The starting design is an 89-residue minibinder against a phage gp6-like head-tail connector protein from Bacilli. It lays its β-strands against a mostly helical surface of the target.

Target sequence: MNLNEELLPSVKGTLGVTWTHRDKDILEMIDEGIAFLESRASPLYFSFDDKNNVARSSRKLLKEYCRYAWAGTAAYFENDYRSDILNLQITAASFERSRPK

Starting binder: MLSEEEKERRKKIAEKMLEVLEKLYGKEIIKEYYVYPKSENVIIIDGYEVKETKEEAIEVDGKKYIFQIFSKKNEEGEPVLVAEVIKVE

In silico complex, binder last:
């Protein structure tokens, strides 16, 4: 199962979606959200197998990105979440500093 | 993904920002930094508290980058220095 398919149930939960006929569109939004967040903070982790605070924060922001994209308002996400994106950057920096060499 | 040209440009911007940080706060605070991409270069330095927000400028390839230097707290409540580009002229 690829990462986007792994994340799909969680994102659908955020969107309040139980049907499957638009799963391809939602998978595309997940891909766009990951690319957006990685362009603002890297390295990031998204898998539920990633047991770290970066992954938890990344998944939270991804779900919010997808909520914006679902509403047709993705263009406003970065400004609305500027502080949260900065906090993700701080969390990612702390994680990379604490990693064994 | 960023192109190789964009990665190199951001490296230059970060290097210039680090030079300013070094002059303001000393070499010992610059152990590790993270360049975050595209029009928003952000440098994070763990374990350093900036008491007063400062605004500084650098020039790279004929463009002026204005950045703020301030503190936030990490997840453990510890201070971090943030240097964030806020304007390009």
């Amino acid at each position: 199962m690829n990462l986007n398919e792994e994340l799909l149930p969680s994102v659908k939960g955020t969107l309040g979606v139980t049907w499957t006929h638009r799963d391809k569109d939602i998978l595309e939004m997940i891909d766009e959200g990951i690319a957006f967040l990685e362009s603002r903070a890297s390295p990031l982790y998204f898998s539920f197998d990633d047991k770290n605070n970066v992954a938890r924060s990344s998944r939270k922001l991804l779900k919010e990105y997808c909520r914006y994209a679902w509403a047709g308002t993705a263009a406003y996400f970065e400004n609305d979440y500027r502080s949260d994106i900065l906090n993700l950057q701080i969390t990612a920096a702390s994680f990379e500093r604490s990693r064994p060499k | 993904m960023l192109s190789e040209e964009e990665k190199e440009r951001r490296k230059k911007i970060a290097e210039k920002m680090l030079e300013v940080l070094e002059k303001l706060y000393g070499k010992e605070i610059i152990k590790e930094y993270y360049v975050y991409p595209k029009s928003e270069n952000v440098i994070i330095i763990d374990g350093y508290e900036v008491k007063e927000t400062k605004e500084e400028a650098i020039e790279v390839d004929g463009k002026k980058y204005i950045f703020q230097i301030f503190s936030k707290k990490n997840e453990e409540g510890e201070p971090v220095l943030v240097a964030e580009v806020i304007k390009v002229e």

Binder I44, F70, K72, V80 and V82 cover the hydrophobic pair L86 and I90 on the target, while binder Y36 reaches from target R40, A41 and S42 to Q89. Salt bridges flank this patch, joining binder E40 and E84 to target R82, and binder D46 to target R97.

All structures and outcomes here are computed predictions, with no experimental check. Every edit is in the binder, and each mutant is compared with its parent, the best design up to that point.

## Mutant 1: Y34R and P37Q

Y34, on the first strand, lies against target A93 and E96 and hydrogen-bonds to the backbone of R97. P37, in a loop, grazes target S39. Introducing Y34R and P37Q is predicted to leave binding about intact, so the parent stays. Neither new residue holds a steady contact, and binder Y36 loses its hydrogen bond to target Q89. The contacts do not explain why these losses cost so little.

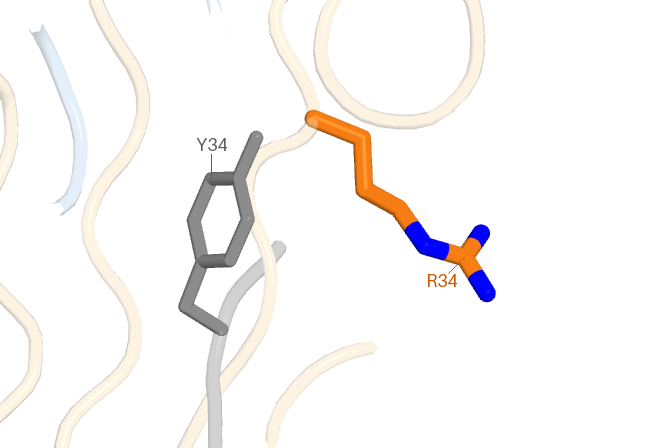
Y34R with the old binder laid onto the new pose, the old side chain gray and the new one orange; target residues, blue in these close-ups, are too distant to be drawn. Dashes in these pictures mark polar contacts in a single prediction; the text follows the consensus of the predictions, so the two can differ.

## Mutant 2: N74Q

N74, on the fourth strand, only brushes target I90 and S94. The N74Q variant is predicted to bind less tightly than the parent and is dropped. It has no reliable pose, and such slight original contacts do not explain the cost of one extra methylene.

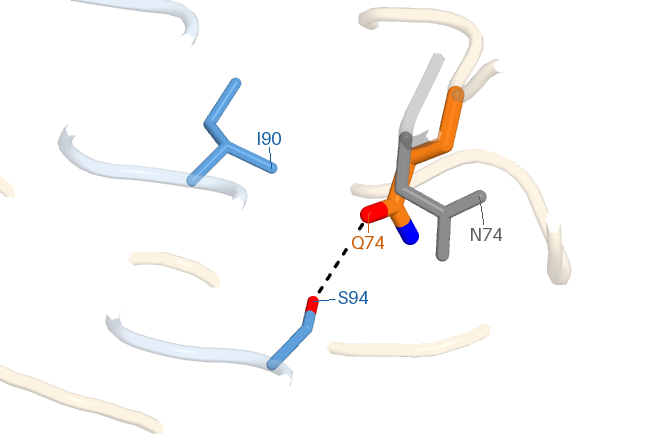
N74Q with target I90 and S94.

## Mutant 3: V42P

V42, on the second strand, rests against target Q89. The V42P change decreases predicted affinity and is not kept. No dependable pose emerges. Proline lacks the backbone NH used in strand pairing, so it may distort the sheet that faces the target.

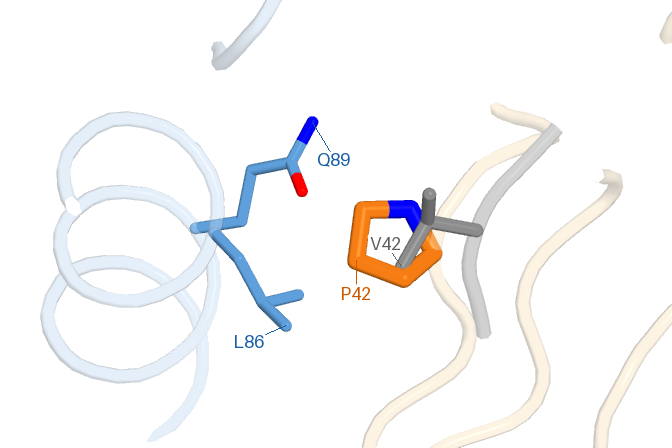
V42P laid onto the parent's pose, with target L86 and Q89.

## Mutant 4: D46F

D46, further along the second strand, hydrogen-bonds to target S94 and forms a salt bridge with R97. In a word, the prediction for D46F is better, and this mutant becomes the parent. F46 lies across target A93, S94 and R97, although binder E32 loses its packing against R97. The ring probably gains more by covering the helix surface and the long arginine side chain than the aspartate did from exposed polar bonds, which compete with water.

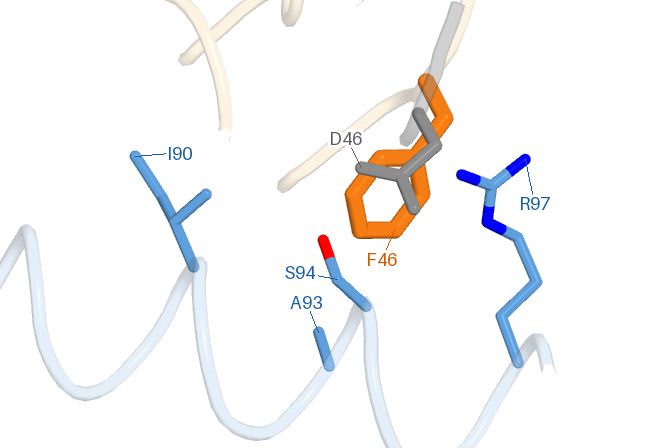
D46F with target I90, A93, S94 and R97.

## Mutant 5: E32D and F46T

Loop residue E32 now only skims target R97, while F46 covers A93, S94 and R97. Introducing E32D and F46T is expected to lower binding, and both are discarded. D32 forms a salt bridge with target R97, but T46 reaches only that arginine. Lost coverage of A93 and S94 plausibly outweighs the new charge pair, though the edits are not tested separately.

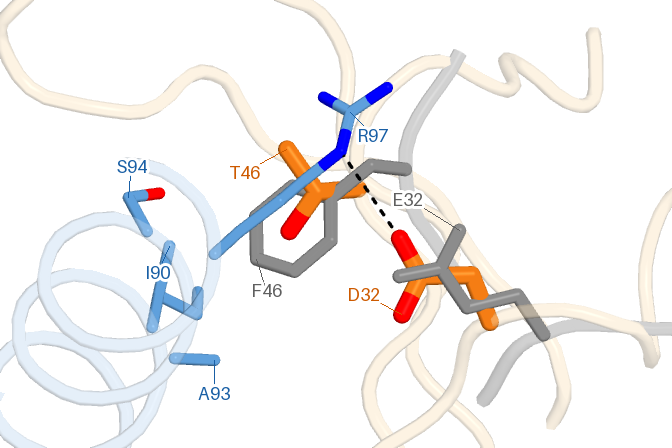
F46T and E32D with target I90, A93, S94 and R97.

## Mutant 6: S39R and I44A

Binder S39, in a loop, hydrogen-bonds to target E78, and I44, on the second strand, sits against target Q89 and I90. The S39R/I44A variant is predicted to bind far less tightly, so the parent stands. Its pose is uncertain. Alanine may leave a gap in the hydrophobic center, or the arginine may crowd a region that already holds target R40 and R82.

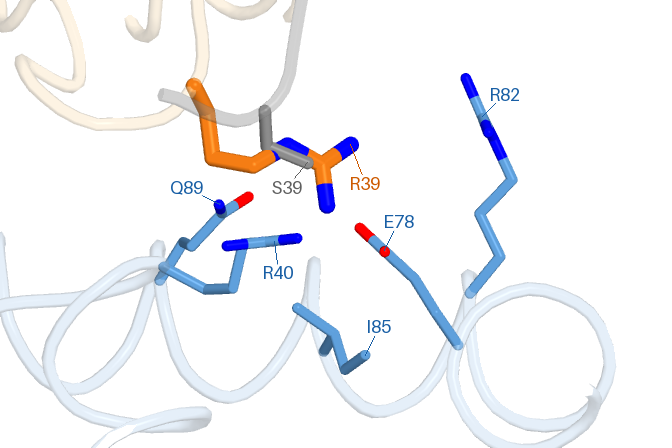
S39R laid onto the parent's pose, with target R40, E78, R82, I85 and Q89.

## Mutant 7: K38G and K72R

Loop residue K38 leans on target S39. K72, on the fourth strand, lies over target L86 and I90 and hydrogen-bonds to N87. Together, K38G and K72R increase predicted affinity, and both are carried forward. The backbone of G38 hydrogen-bonds to target R40, while R72 retains only the contact with I90. Glycine may let the loop approach more closely and removes a positive charge near an arginine, but neither edit can be credited alone.

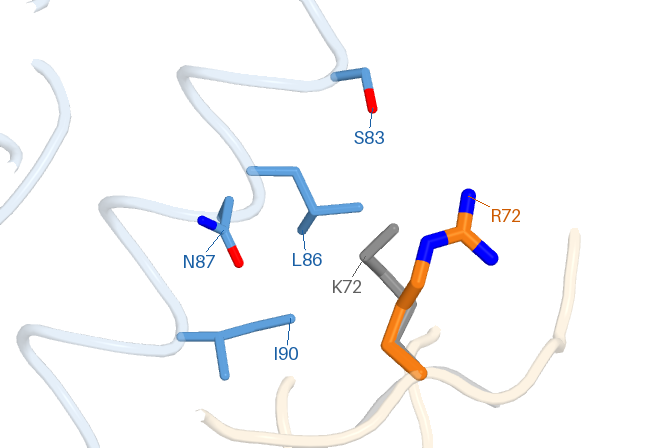
K72R with target S83, L86, N87 and I90.

## Mutant 8: S39G and E40R

In this parent, binder S39 only grazes target R40, and binder E40 no longer has a steady partner. The computed verdict on S39G with E40R is better, making this the new parent. G39 lightly touches target R40 and E78. Binder R40 hydrogen-bonds to target N79 and lies against R82 despite their like charges. Binder Y34, V42 and I44 also gain packing, suggesting that a more flexible loop and a longer polar side chain may jointly help the sheet settle.

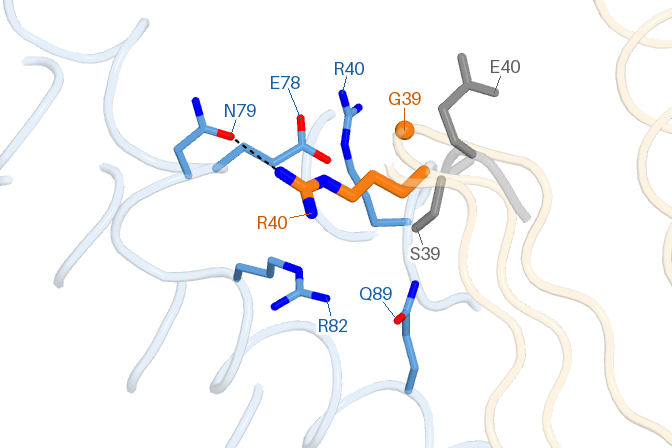
E40R and S39G with target R40, E78, N79, R82 and Q89.

## Mutant 9: Y36S and R40D

Y36, on the first strand, contacts target R40, A41, Q89 and A93, hydrogen-bonding to the backbone of the last two. Binder R40 engages target N79 and R82. Introducing Y36S and R40D is predicted to lower binding, and neither is retained. S36 hardly reaches the target. D40 meets target R40 and hydrogen-bonds to Q89, but sits near the negative charge of target E78. Both the missing ring and this repulsion could contribute.

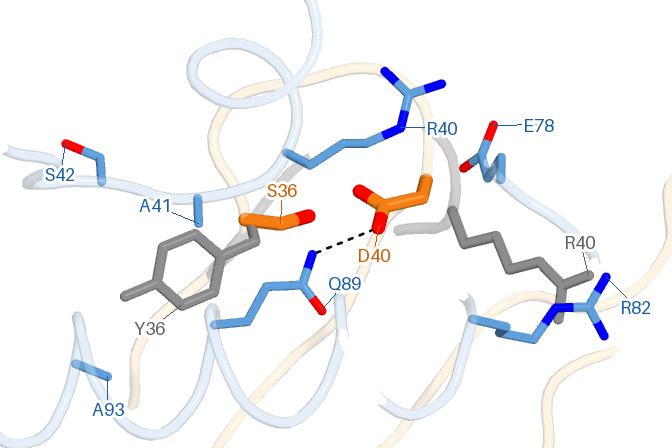
Y36S and R40D with target R40, A41, S42, E78, R82, Q89 and A93.

## Mutant 10: G38D and E84V

G38 lightly touches target S39 and R40, and E84, on the fifth strand, forms a salt bridge with target R82. The G38D/E84V complex is modelled as much weaker than the parent's and is set aside. D38 contacts target R40 and hydrogen-bonds to Q89, but V84 finds no partner and binder R40 loses its bond to target N79. The broken salt bridge is a likely cause, perhaps compounded by a stiffer loop.

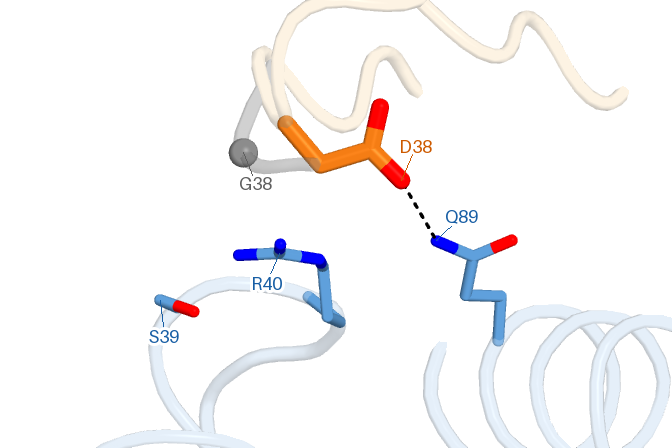
G38D with target S39, R40 and Q89.

## Mutant 11: V42G and F46I

V42 rests on target Q89, and F46 spans A93, S94 and R97. The V42G and F46I changes scarcely alter predicted affinity, and the parent remains. G42 makes no steady contact, whereas I46 covers the same residues as the phenylalanine. Position 46 therefore seems to need hydrophobic bulk more than aromaticity, and the valine at 42 appears dispensable in this setting.

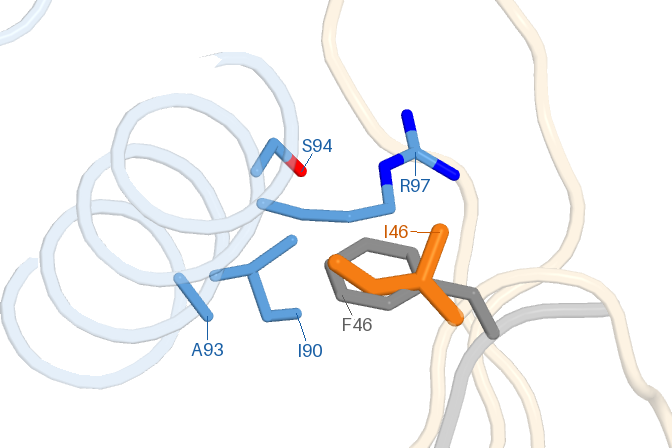
F46I with target I90, A93, S94 and R97.

## Mutant 12: Y36S and V42L

Y36 links the target's R40 and A41 to its Q89 and A93, and V42 also meets Q89. The prediction for Y36S with V42L is far worse, so both are dropped. S36 and L42 make only glancing contacts, and binder R40, I44 and V82 lose contacts with target N79, A93 and L86, respectively. Both mutants carrying Y36S decline, which points to the tyrosine as an anchor, although each has a second edit.

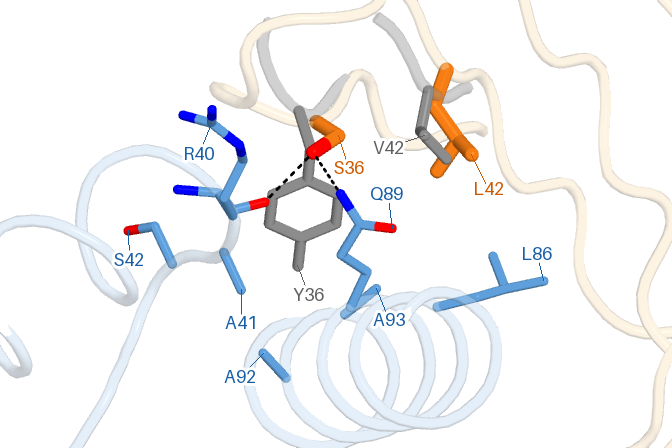
Y36S and V42L with target R40, A41, S42, L86, Q89, A92 and A93.

## Mutant 13: E84R

E84 pairs with the positive charge of target R82. Introducing E84R is expected to lower binding, and the parent is kept. R84 still lies against target R82, but the salt bridge is gone, as is the bond from binder R40 to target N79. This single edit, in agreement with the E84V mutant, suggests that the negative charge matters here.

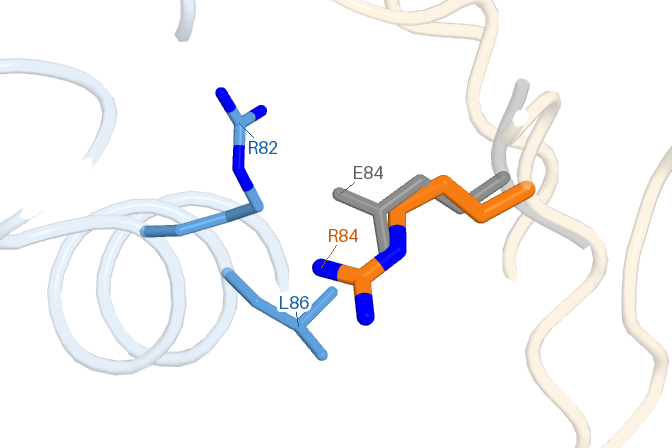
E84R with target R82 and L86.

## Mutant 14: I44M and E78F

I44 fits against target Q89, I90 and A93. Binder E78, on the fifth strand, forms a salt bridge with target R97. The I44M/E78F variant is predicted to bind less tightly and is not carried forward. M44 misses A93, F78 only brushes R97, and binder V42 and V80 lose their packing. Binder E32 takes over the salt bridge, so looser central packing may be the larger cost, though this is not isolated.

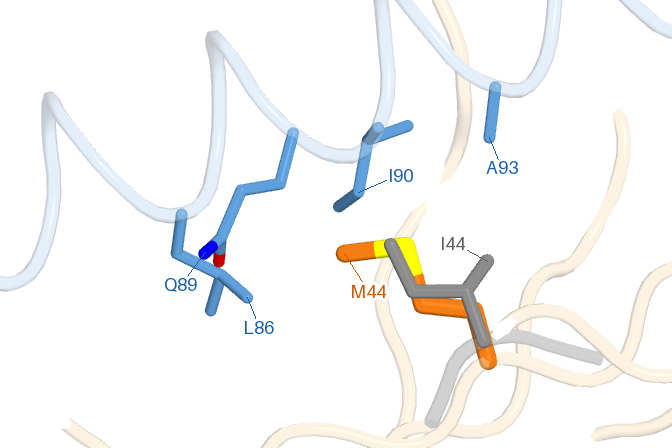
I44M with target L86, Q89, I90 and A93.

## Mutant 15: V42H and E76Y

V42 touches target Q89, while loop residue E76 has no steady target contact. V42H and E76Y leave predicted affinity about the same and are not adopted. H42 lies against Q89 and hydrogen-bonds to it, Y76 finds no partner, and binder I44 loses target A93. The new bond may simply offset the lost packing.

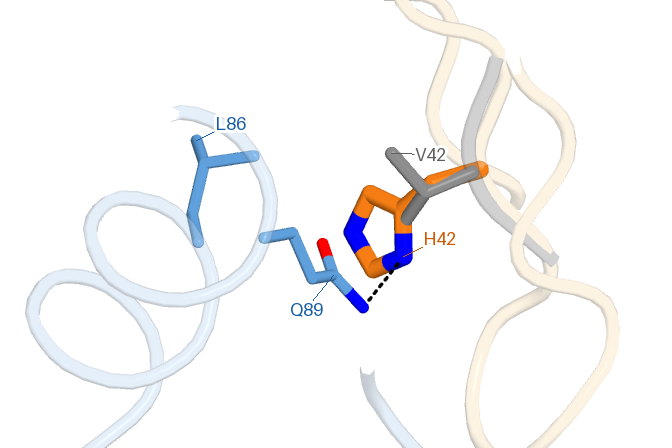
V42H with target L86 and Q89.

## Mutant 16: Y34Q and R72M

Y34 lies along target A93, E96 and R97, and R72 rests on I90. In a word, the prediction for Y34Q with R72M is neutral, leaving the parent in place. Q34 keeps only A93, while M72 covers target L86 and I90. Gains and losses may cancel, but position 72 apparently can do without a positive charge.

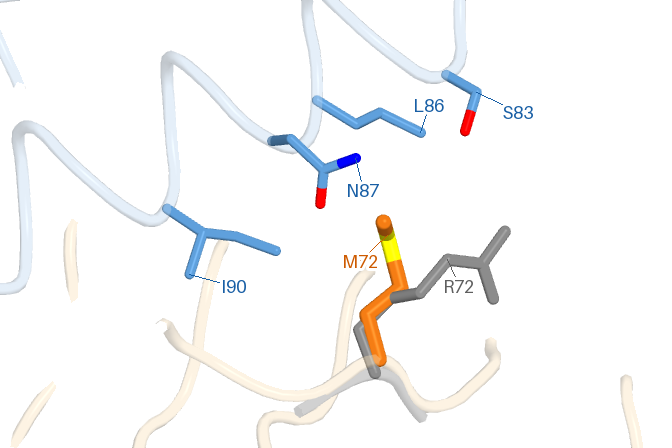
R72M with target S83, L86, N87 and I90.

## The resulting design

The best design is mutant 8, which carries K38G, S39G, E40R, D46F and K72R. It is predicted to bind far better than the starting design, with a confidently modelled interface.

Final binder: MLSEEEKERRKKIAEKMLEVLEKLYGKEIIKEYYVYPGGRNVIIIFGYEVKETKEEAIEVDGKKYIFQIFSRKNEEGEPVLVAEVIKVE

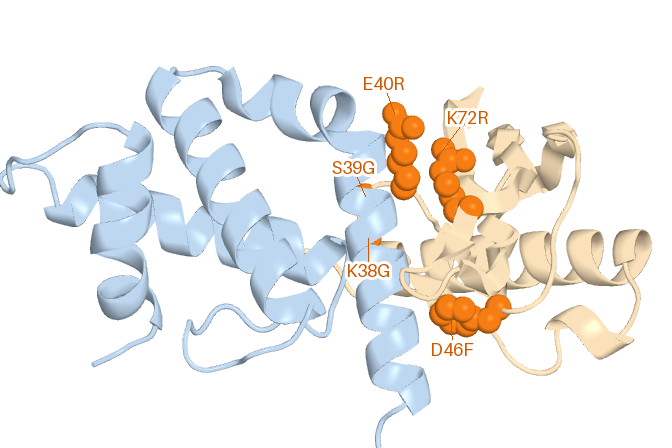
The whole final complex, with the target pale blue, the binder pale orange and side chains that differ from the start as orange spheres.

## What the target wants

The predictions favor a sheet that covers the target's helical face from L86 to R97. Binder I44, F70, V80 and V82 supply the hydrophobic center, and position 46 does well with a large nonpolar side chain, phenylalanine or possibly isoleucine. Tyrosine at 36 appears valuable for both packing and hydrogen bonds to the target backbone. At the rim, the predictions favor glutamate at 84 opposite target R82, and the best design also pairs binder E78 with target R97. Glycines at binder 38 and 39 and arginine at 40 are favored, although each arrived with another edit.

Binder positions 34, 42 and 72 appear more tolerant. The predictions argue against proline at 42, glutamine at 74 and loss of the negative charge at 84. On the weaker evidence of paired edits, they also argue against replacing I44 or putting small polar residues at 36 and 46.